Antibody changes against a helical site on a Pseudodesulfovibrio coil containing protein

This site on a coil containing protein from Pseudodesulfovibrio poses a mixed chemical problem. Its largely helical surface combines tyrosines and small alanines with amides, a histidine and acidic groups, so an antibody Fv must cover nonpolar surface without stranding polar atoms. All structures and outcomes here were computed, and none came from a binding measurement.

Target: MNENAKIRELEAQVKRLQKDCAEAYQAFGHLSYYFDDDECKDCEKILDNLAAAANGDPRPHDDLHPWPRGKLTYVPDDEE

Starting design: VH: EVQLQQSGPVLVKPGASVKISCKASGYTFTDYLMHWVRQSNGKSLEWIGRIFPEKGKTSYKHNFKDKASLTVDKSSSTAYMELHSLTSEDSAVYYCARDYHQYWGQGTTLTVSS VL: QAVVTQESALTTSPGETVTLTCRSSTGAISAVVLVNWVQEKPDHLFTGLIAGRTNRNPGVPARFSGSLIGDKAALTITGAQTEDEAIYFCALEDVRDVVFGGGTKLTVL

Structure prediction before any mutation:
């Protein structure tokens, strides 16, 4: 495989990943409406990072907080 | 058939508050965001904000954050917008529109006059 | 704050193809931005035509199509009809914000 064929292959792979990031942005944006700001403190930063990735732009946020595991306690607050 | 039926025209004095309703039918109310938009006579459309009826979560344009409050009543499939501290600059036709602006209410004319 | 610019007015004739454009002041439209097209007819009758750049809403005639052309979003009416005389708005939308263009008044003579 010559260098030009390899470059075209890598460019195609990058375009697929960019498309995946754009689709993830839409899905996560929708899901974020199910959470209060306290439940996902980094939601805005994650959306910004996905948008940048989808456009091939530099990553804007490196300071994401880890998602807490086992902390999602389902507390019934059934006022509905 | 999707329908959004808004409350009737309102005439109020400066400083008042008003609550506009938007009753939805023909689809599952809690499945779609509801947007609110205004059009001043002869002007472009301004997006005010949106609400997710399932959870009541809101998002507002920055300049409407203190002007508008969006709520829903899931049991009646009705969205509400309350507008606060009205001035003559708030005189406009106000619309509800279902997410991706596919279906629009008929509009509610708000006149703020001394 | 992004400003969305549309042609203020366009004139066409029945049977002609006309293209309306929608440009963001920030340059090329981001891959995560959805483009919606809305038609306003007399007595404030608003109807959504296109959602998400290219998806025609149910019941919208096939002569309406949405696309990207360079840095702009475009609404193309292939074979314009007299009932297409209206004001057309684009809306650029992401999960946080919606910005409407100023609207294009289309006259069909």

Numbering is sequential along each chain. Antibody residues are marked VH or VL, and all others belong to the target.

1. VH K57V, VL V32K and VL D94E together were computed to be unfavorable. VH Lys57 had formed a salt bridge with Asp37 and hydrogen bonds to the Ser32 and Phe35 backbone, which valine cannot reproduce. VL Val32 had rested against Ala22, Tyr25 and Ala51, a plausibly poor place for a charge, and VL Asp94 against Tyr25. No reliable pose emerged, and the starting design stayed.

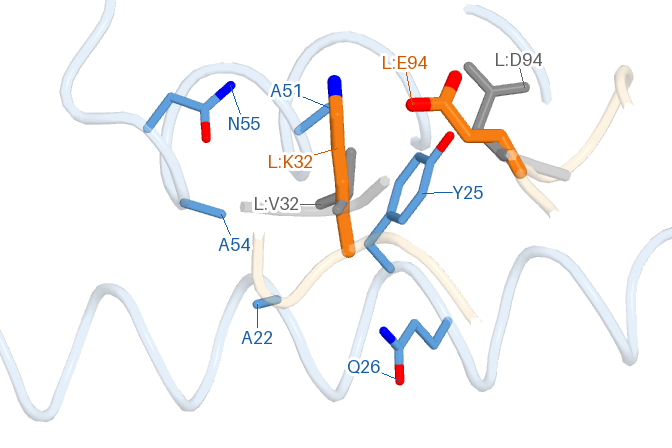
VL V32K and D94E near target Ala22, Tyr25, Gln26 and Ala51, with old side chains gray, new ones orange and target residues blue. Here and below, any dashes link polar atoms that lie close in one sampled model; the text follows the consensus of the predictions, so the two can differ.

2. VH F52I left the modelled interface about level and was not kept. Isoleucine covered Tyr33 and Tyr34 as phenylalanine had, suggesting that nonpolar bulk could stand in for a ring in this part of CDR-H2, although some contacts elsewhere dropped out.

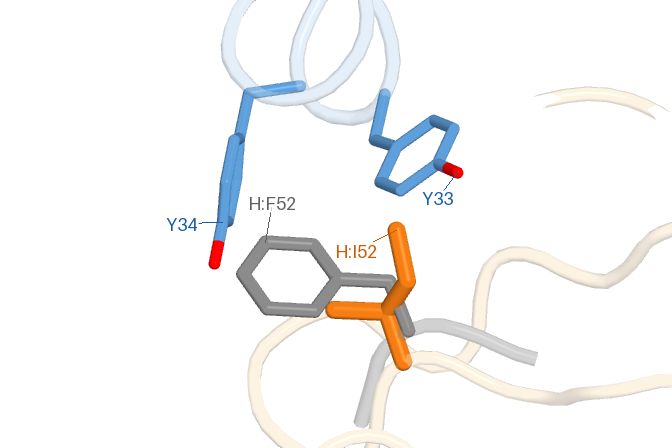
VH F52I with target Tyr33 and Tyr34.

3. With VH L33I, VL V32P and VL R96Y, the modelled interface deteriorated. VH Leu33 had touched Tyr33. Tyrosine could not replace the salt bridges from VL Arg96 to Glu44 and Asp48, and proline may have distorted CDR-L1, where the VL Val32 backbone bonded to Gln26. Without a dependable pose, these remained guesses.

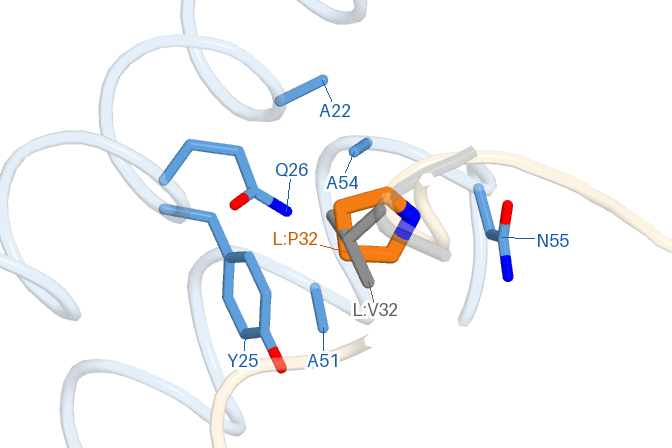
VL V32P near target Ala22, Tyr25, Gln26 and Ala51.

4. The pair VH K57D and VL V95L was computed to be unfavorable. Aspartate put a negative charge where lysine had paired with Asp37, inviting repulsion. Leucine reshaped a CDR-L3 side chain that had fitted against Tyr25, Gly29 and Leu47. The pose was too uncertain to show which mattered.

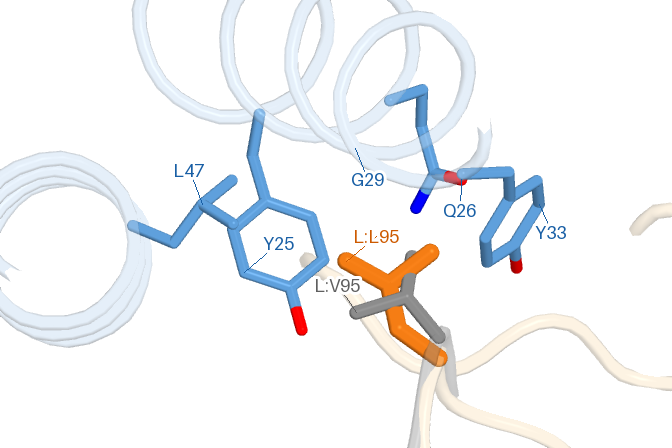
VL V95L near target Tyr25, Gly29, Tyr33 and Leu47.

5. VH E54K with VH D99E improved the modelled interface, and both were carried forward. VH position 54 only grazed Tyr34 before and after, while the longer VH Glu99 just reached His30, where aspartate had made no lasting contact. Such faint contacts explained little, though a positive charge may have suited this acidic target.

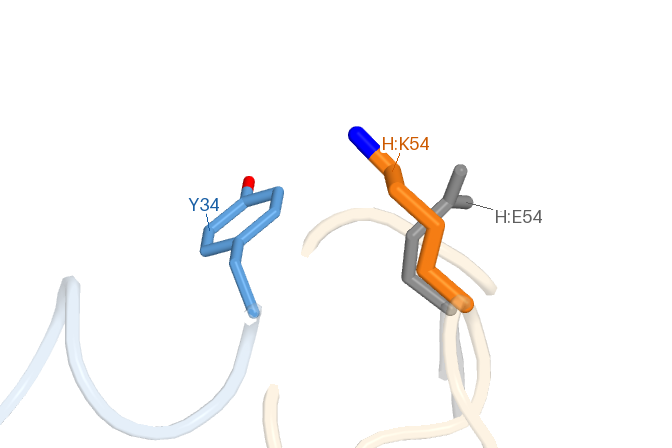
VH E54K with target Tyr34.

6. Combining VH F52I with VL A31G made the modelled interface deteriorate. Isoleucine again covered Tyr33 and Tyr34, but glycine lost VL Ala31's packing on Ala54 and its backbone hydrogen bond to Asn55. A new salt bridge from VH Lys55 to Glu39 did not compensate. F52I had been neutral on the earlier background, so a loosened CDR-L1 was the likelier cause.

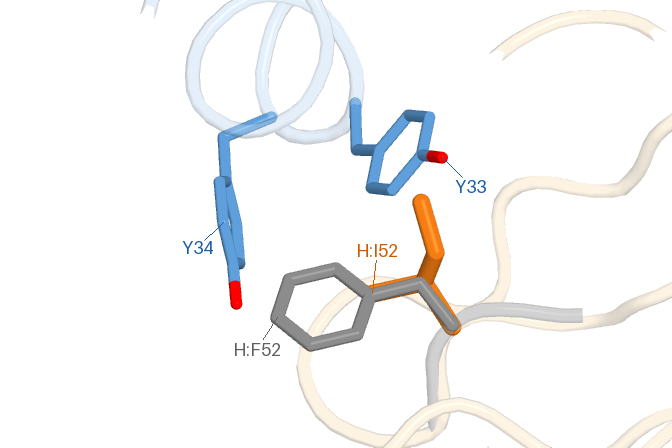
VH F52I with target Tyr33 and Tyr34.

7. After VH L33F, the modelled interface was essentially unchanged. The larger CDR-H1 side chain kept the contact with Tyr33 and added His30, but the wider coverage brought no clear benefit. The best design so far retained leucine.

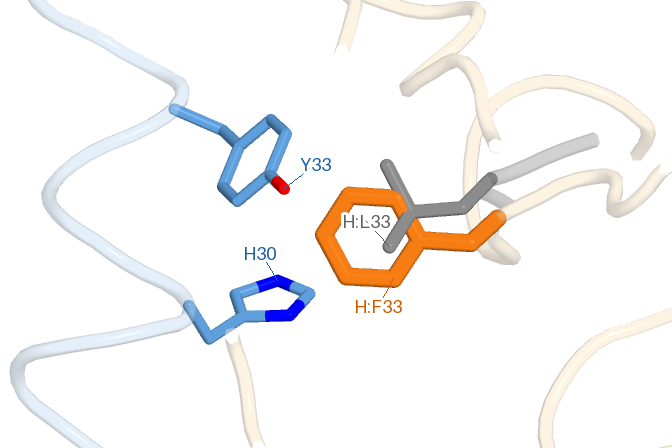
VH L33F with target His30 and Tyr33.

8. VH L33P, VL V32G and VL V95P were computed to be strongly unfavorable. The original side chains had covered Tyr33, the Ala22/Tyr25/Ala51 patch and the Tyr25/Gly29/Leu47 patch, respectively. Glycine removed a side chain and the prolines restricted the backbone, probably disrupting both packing and loop shape. No credible pose remained.

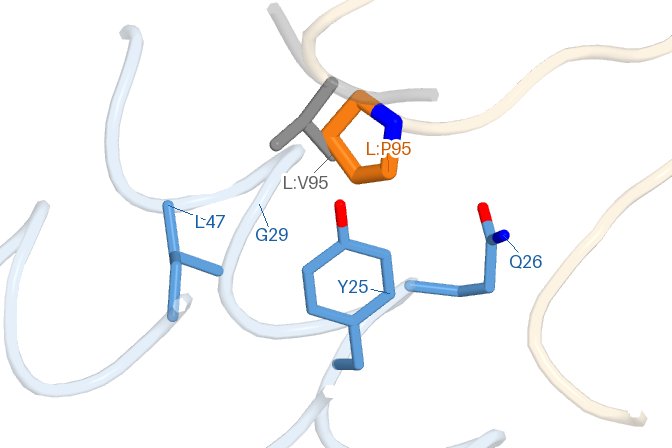
VL V95P near target Tyr25, Gln26, Gly29 and Leu47.

9. The modelled interface improved with VH R50V, which was kept. Arginine had hydrogen-bonded to Tyr33 and lain against it, whereas valine kept only the packing. VH Ser59 now met Tyr33, VH Glu99 bonded to His30, and VL Val95 gained Gln26 while losing Leu47. Removing a bulky, charged group apparently let its neighbors settle, outweighing the hydrogen bonds lost here and elsewhere.

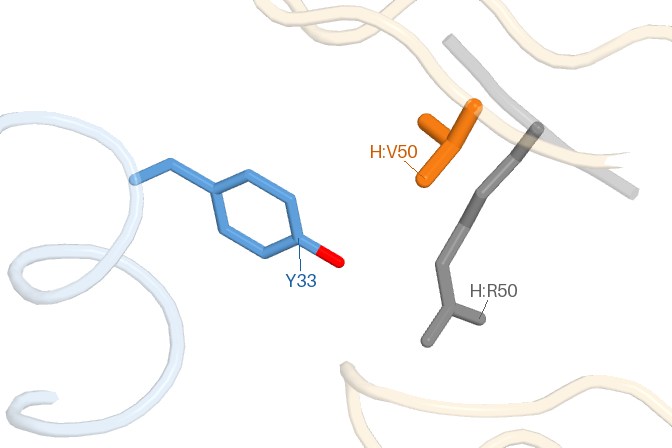
VH R50V with target Tyr33.

10. VH K55I plus VH T58L was computed to be unfavorable. Isoleucine extended the CDR-H2 contact from Tyr34 to Phe35, while leucine, like threonine, only skimmed Tyr33. VL Val95 lost Gln26, so the extra nonpolar bulk may have shifted the fit.

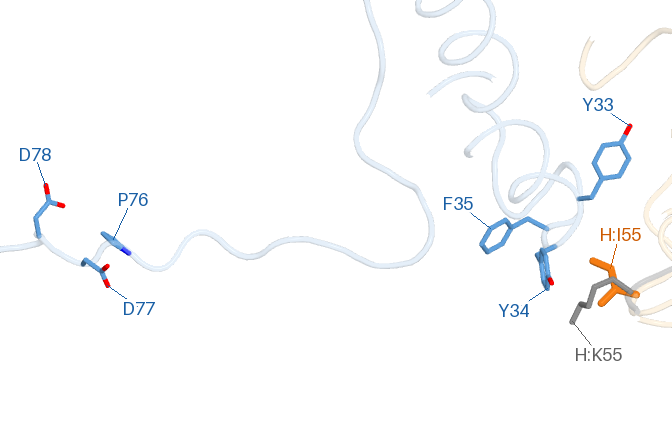
VH K55I near target Tyr33, Tyr34 and Phe35.

11. VH F52Y caused the modelled interface to deteriorate. The ring still lay against Tyr33 and Tyr34 and gained a hydrogen bond to Tyr34, but VH Lys54 lost its packing there. Since isoleucine had been tolerated, the position seemed to prefer a nonpolar group, with the hydroxyl perhaps costing more in desolvation or fit than it returned.

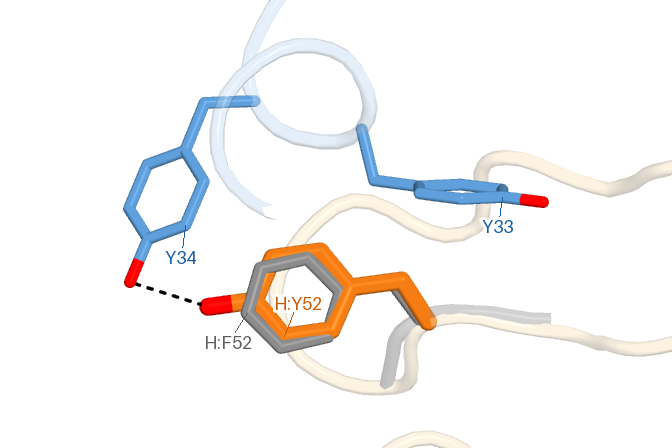
VH F52Y with target Tyr33 and Tyr34.

12. On VH K57L alone, the modelled interface deteriorated sharply. Lysine had lain along Tyr33, bonded to the Phe35 backbone and paired with Asp37. Leucine offered only hydrocarbon, and the pose became unreliable. This suggested a need for the charged amino group, consistent with the earlier combinations containing valine or aspartate here.

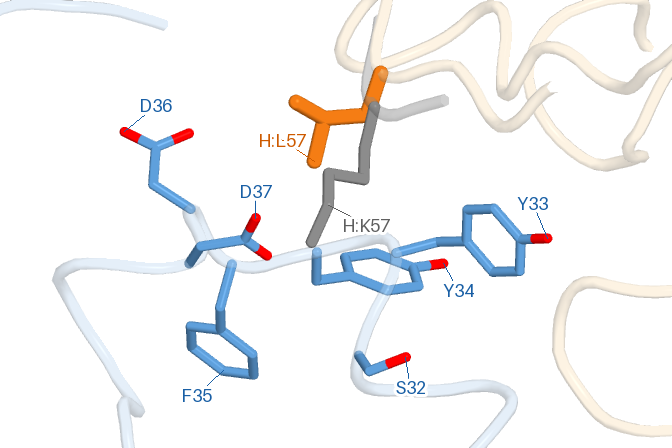
VH K57L near target Ser32, Tyr33, Phe35, Asp36 and Asp37.

13. VL A31S and VL D94V proved unfavorable in the computation. Serine only brushed Ala22 and Ala54, and the hydrogen bonds from VL positions 30 and 31 to Asn55 disappeared. Valine gave up VL Asp94's packing and backbone bond with Tyr25. Gains by VL Val95 and VL Arg96 evidently did not offset these losses.

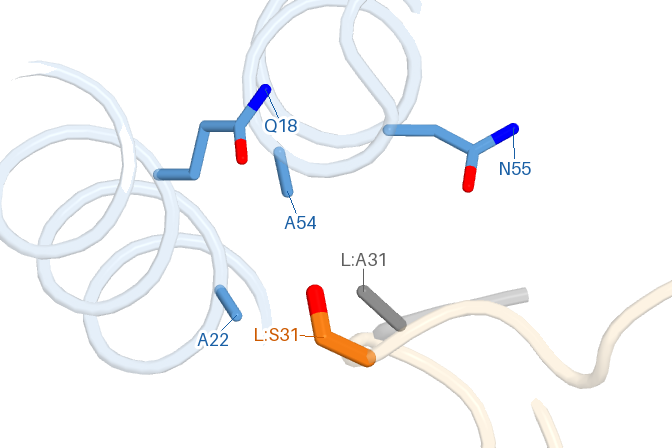
VL A31S near target Gln18, Ala22, Ala54 and Asn55.

14. With VH K55P, VH T58A and VL V95I, the modelled interface improved, and all were retained. Proline covered Tyr33 as well as Tyr34, while alanine remained marginal. Isoleucine kept Tyr25, Gln26 and Gly29 and traded packing on His30 for Tyr33. VH Leu33 and VH Phe52 reached His30, and VH Lys57 switched from Asp37 to Asp36. Closer enclosure of Tyr33 may have helped, but no single change could be credited.

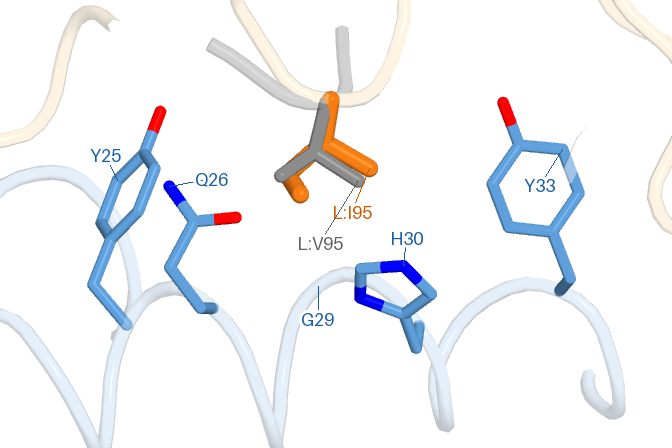
VL V95I with target Tyr25, Gln26, Gly29, His30 and Tyr33.

15. VH L33F on this background was computed to be favorable and was kept. Phenylalanine touched His30 and Tyr33, as leucine now did. VH Ser59 gained a hydrogen bond to Tyr33 and VL Leu34 reached Gln26, while VH Phe52 lost His30 and VH Lys57 lost its salt bridge. The same change had been neutral in trial 7, so its value apparently depended on the remodelled surroundings.

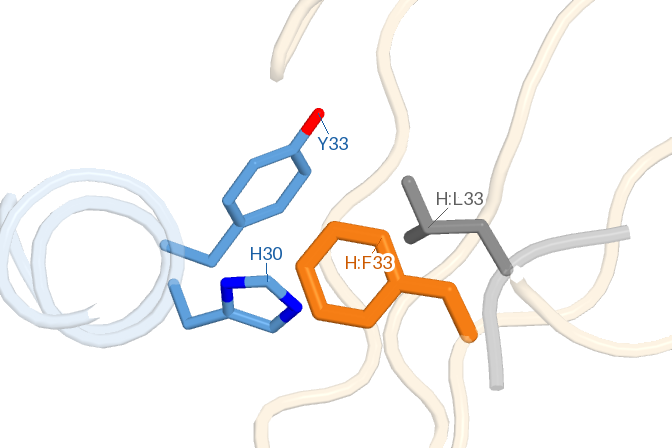
VH L33F with target His30 and Tyr33.

The best design overall carried VH L33F, R50V, E54K, K55P, T58A and D99E, plus VL V95I. Its modelled interface was greatly improved over the start, though predicted with only moderate confidence.

Final design: VH: EVQLQQSGPVLVKPGASVKISCKASGYTFTDYFMHWVRQSNGKSLEWIGVIFPKPGKASYKHNFKDKASLTVDKSSSTAYMELHSLTSEDSAVYYCAREYHQYWGQGTTLTVSS VL: QAVVTQESALTTSPGETVTLTCRSSTGAISAVVLVNWVQEKPDHLFTGLIAGRTNRNPGVPARFSGSLIGDKAALTITGAQTEDEAIYFCALEDIRDVVFGGGTKLTVL

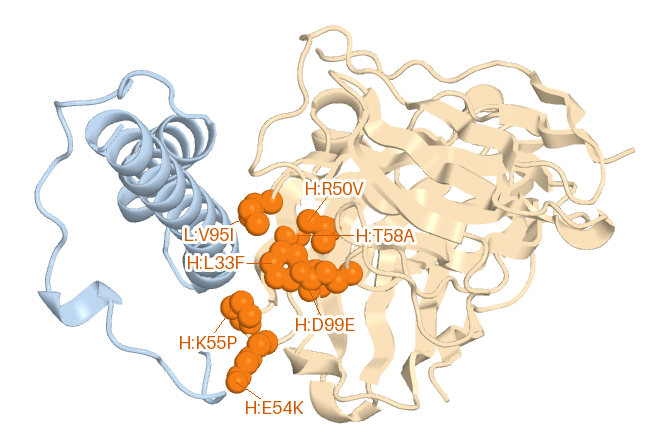
The final complex, with the target pale blue, the antibody pale orange and side chains differing from the start as orange spheres.

The predictions favor a largely nonpolar enclosure for Tyr33 and its neighbors His30 and Tyr34: a ring at VH 33, a compact residue at VH 50, phenylalanine at VH 52, and, as part of a combination, VH Pro55 and VL Ile95. Around it they favor VH Lys57 reaching the Phe35 backbone, VH Glu99 at His30, VL Asp94 at Tyr25 and VL Arg96 at Glu44. Small nonpolar VL Ala31 and Val32 suit the target's alanine patch, with CDR-L1 hydrogen bonds to Gln26 and Asn55.

The clearest things to avoid are losing the lysine at VH 57, adding a hydroxyl at VH 52 and keeping arginine at VH 50. Replacing VL 31 or 32 was also predicted to be unfavorable, though only ever alongside other changes.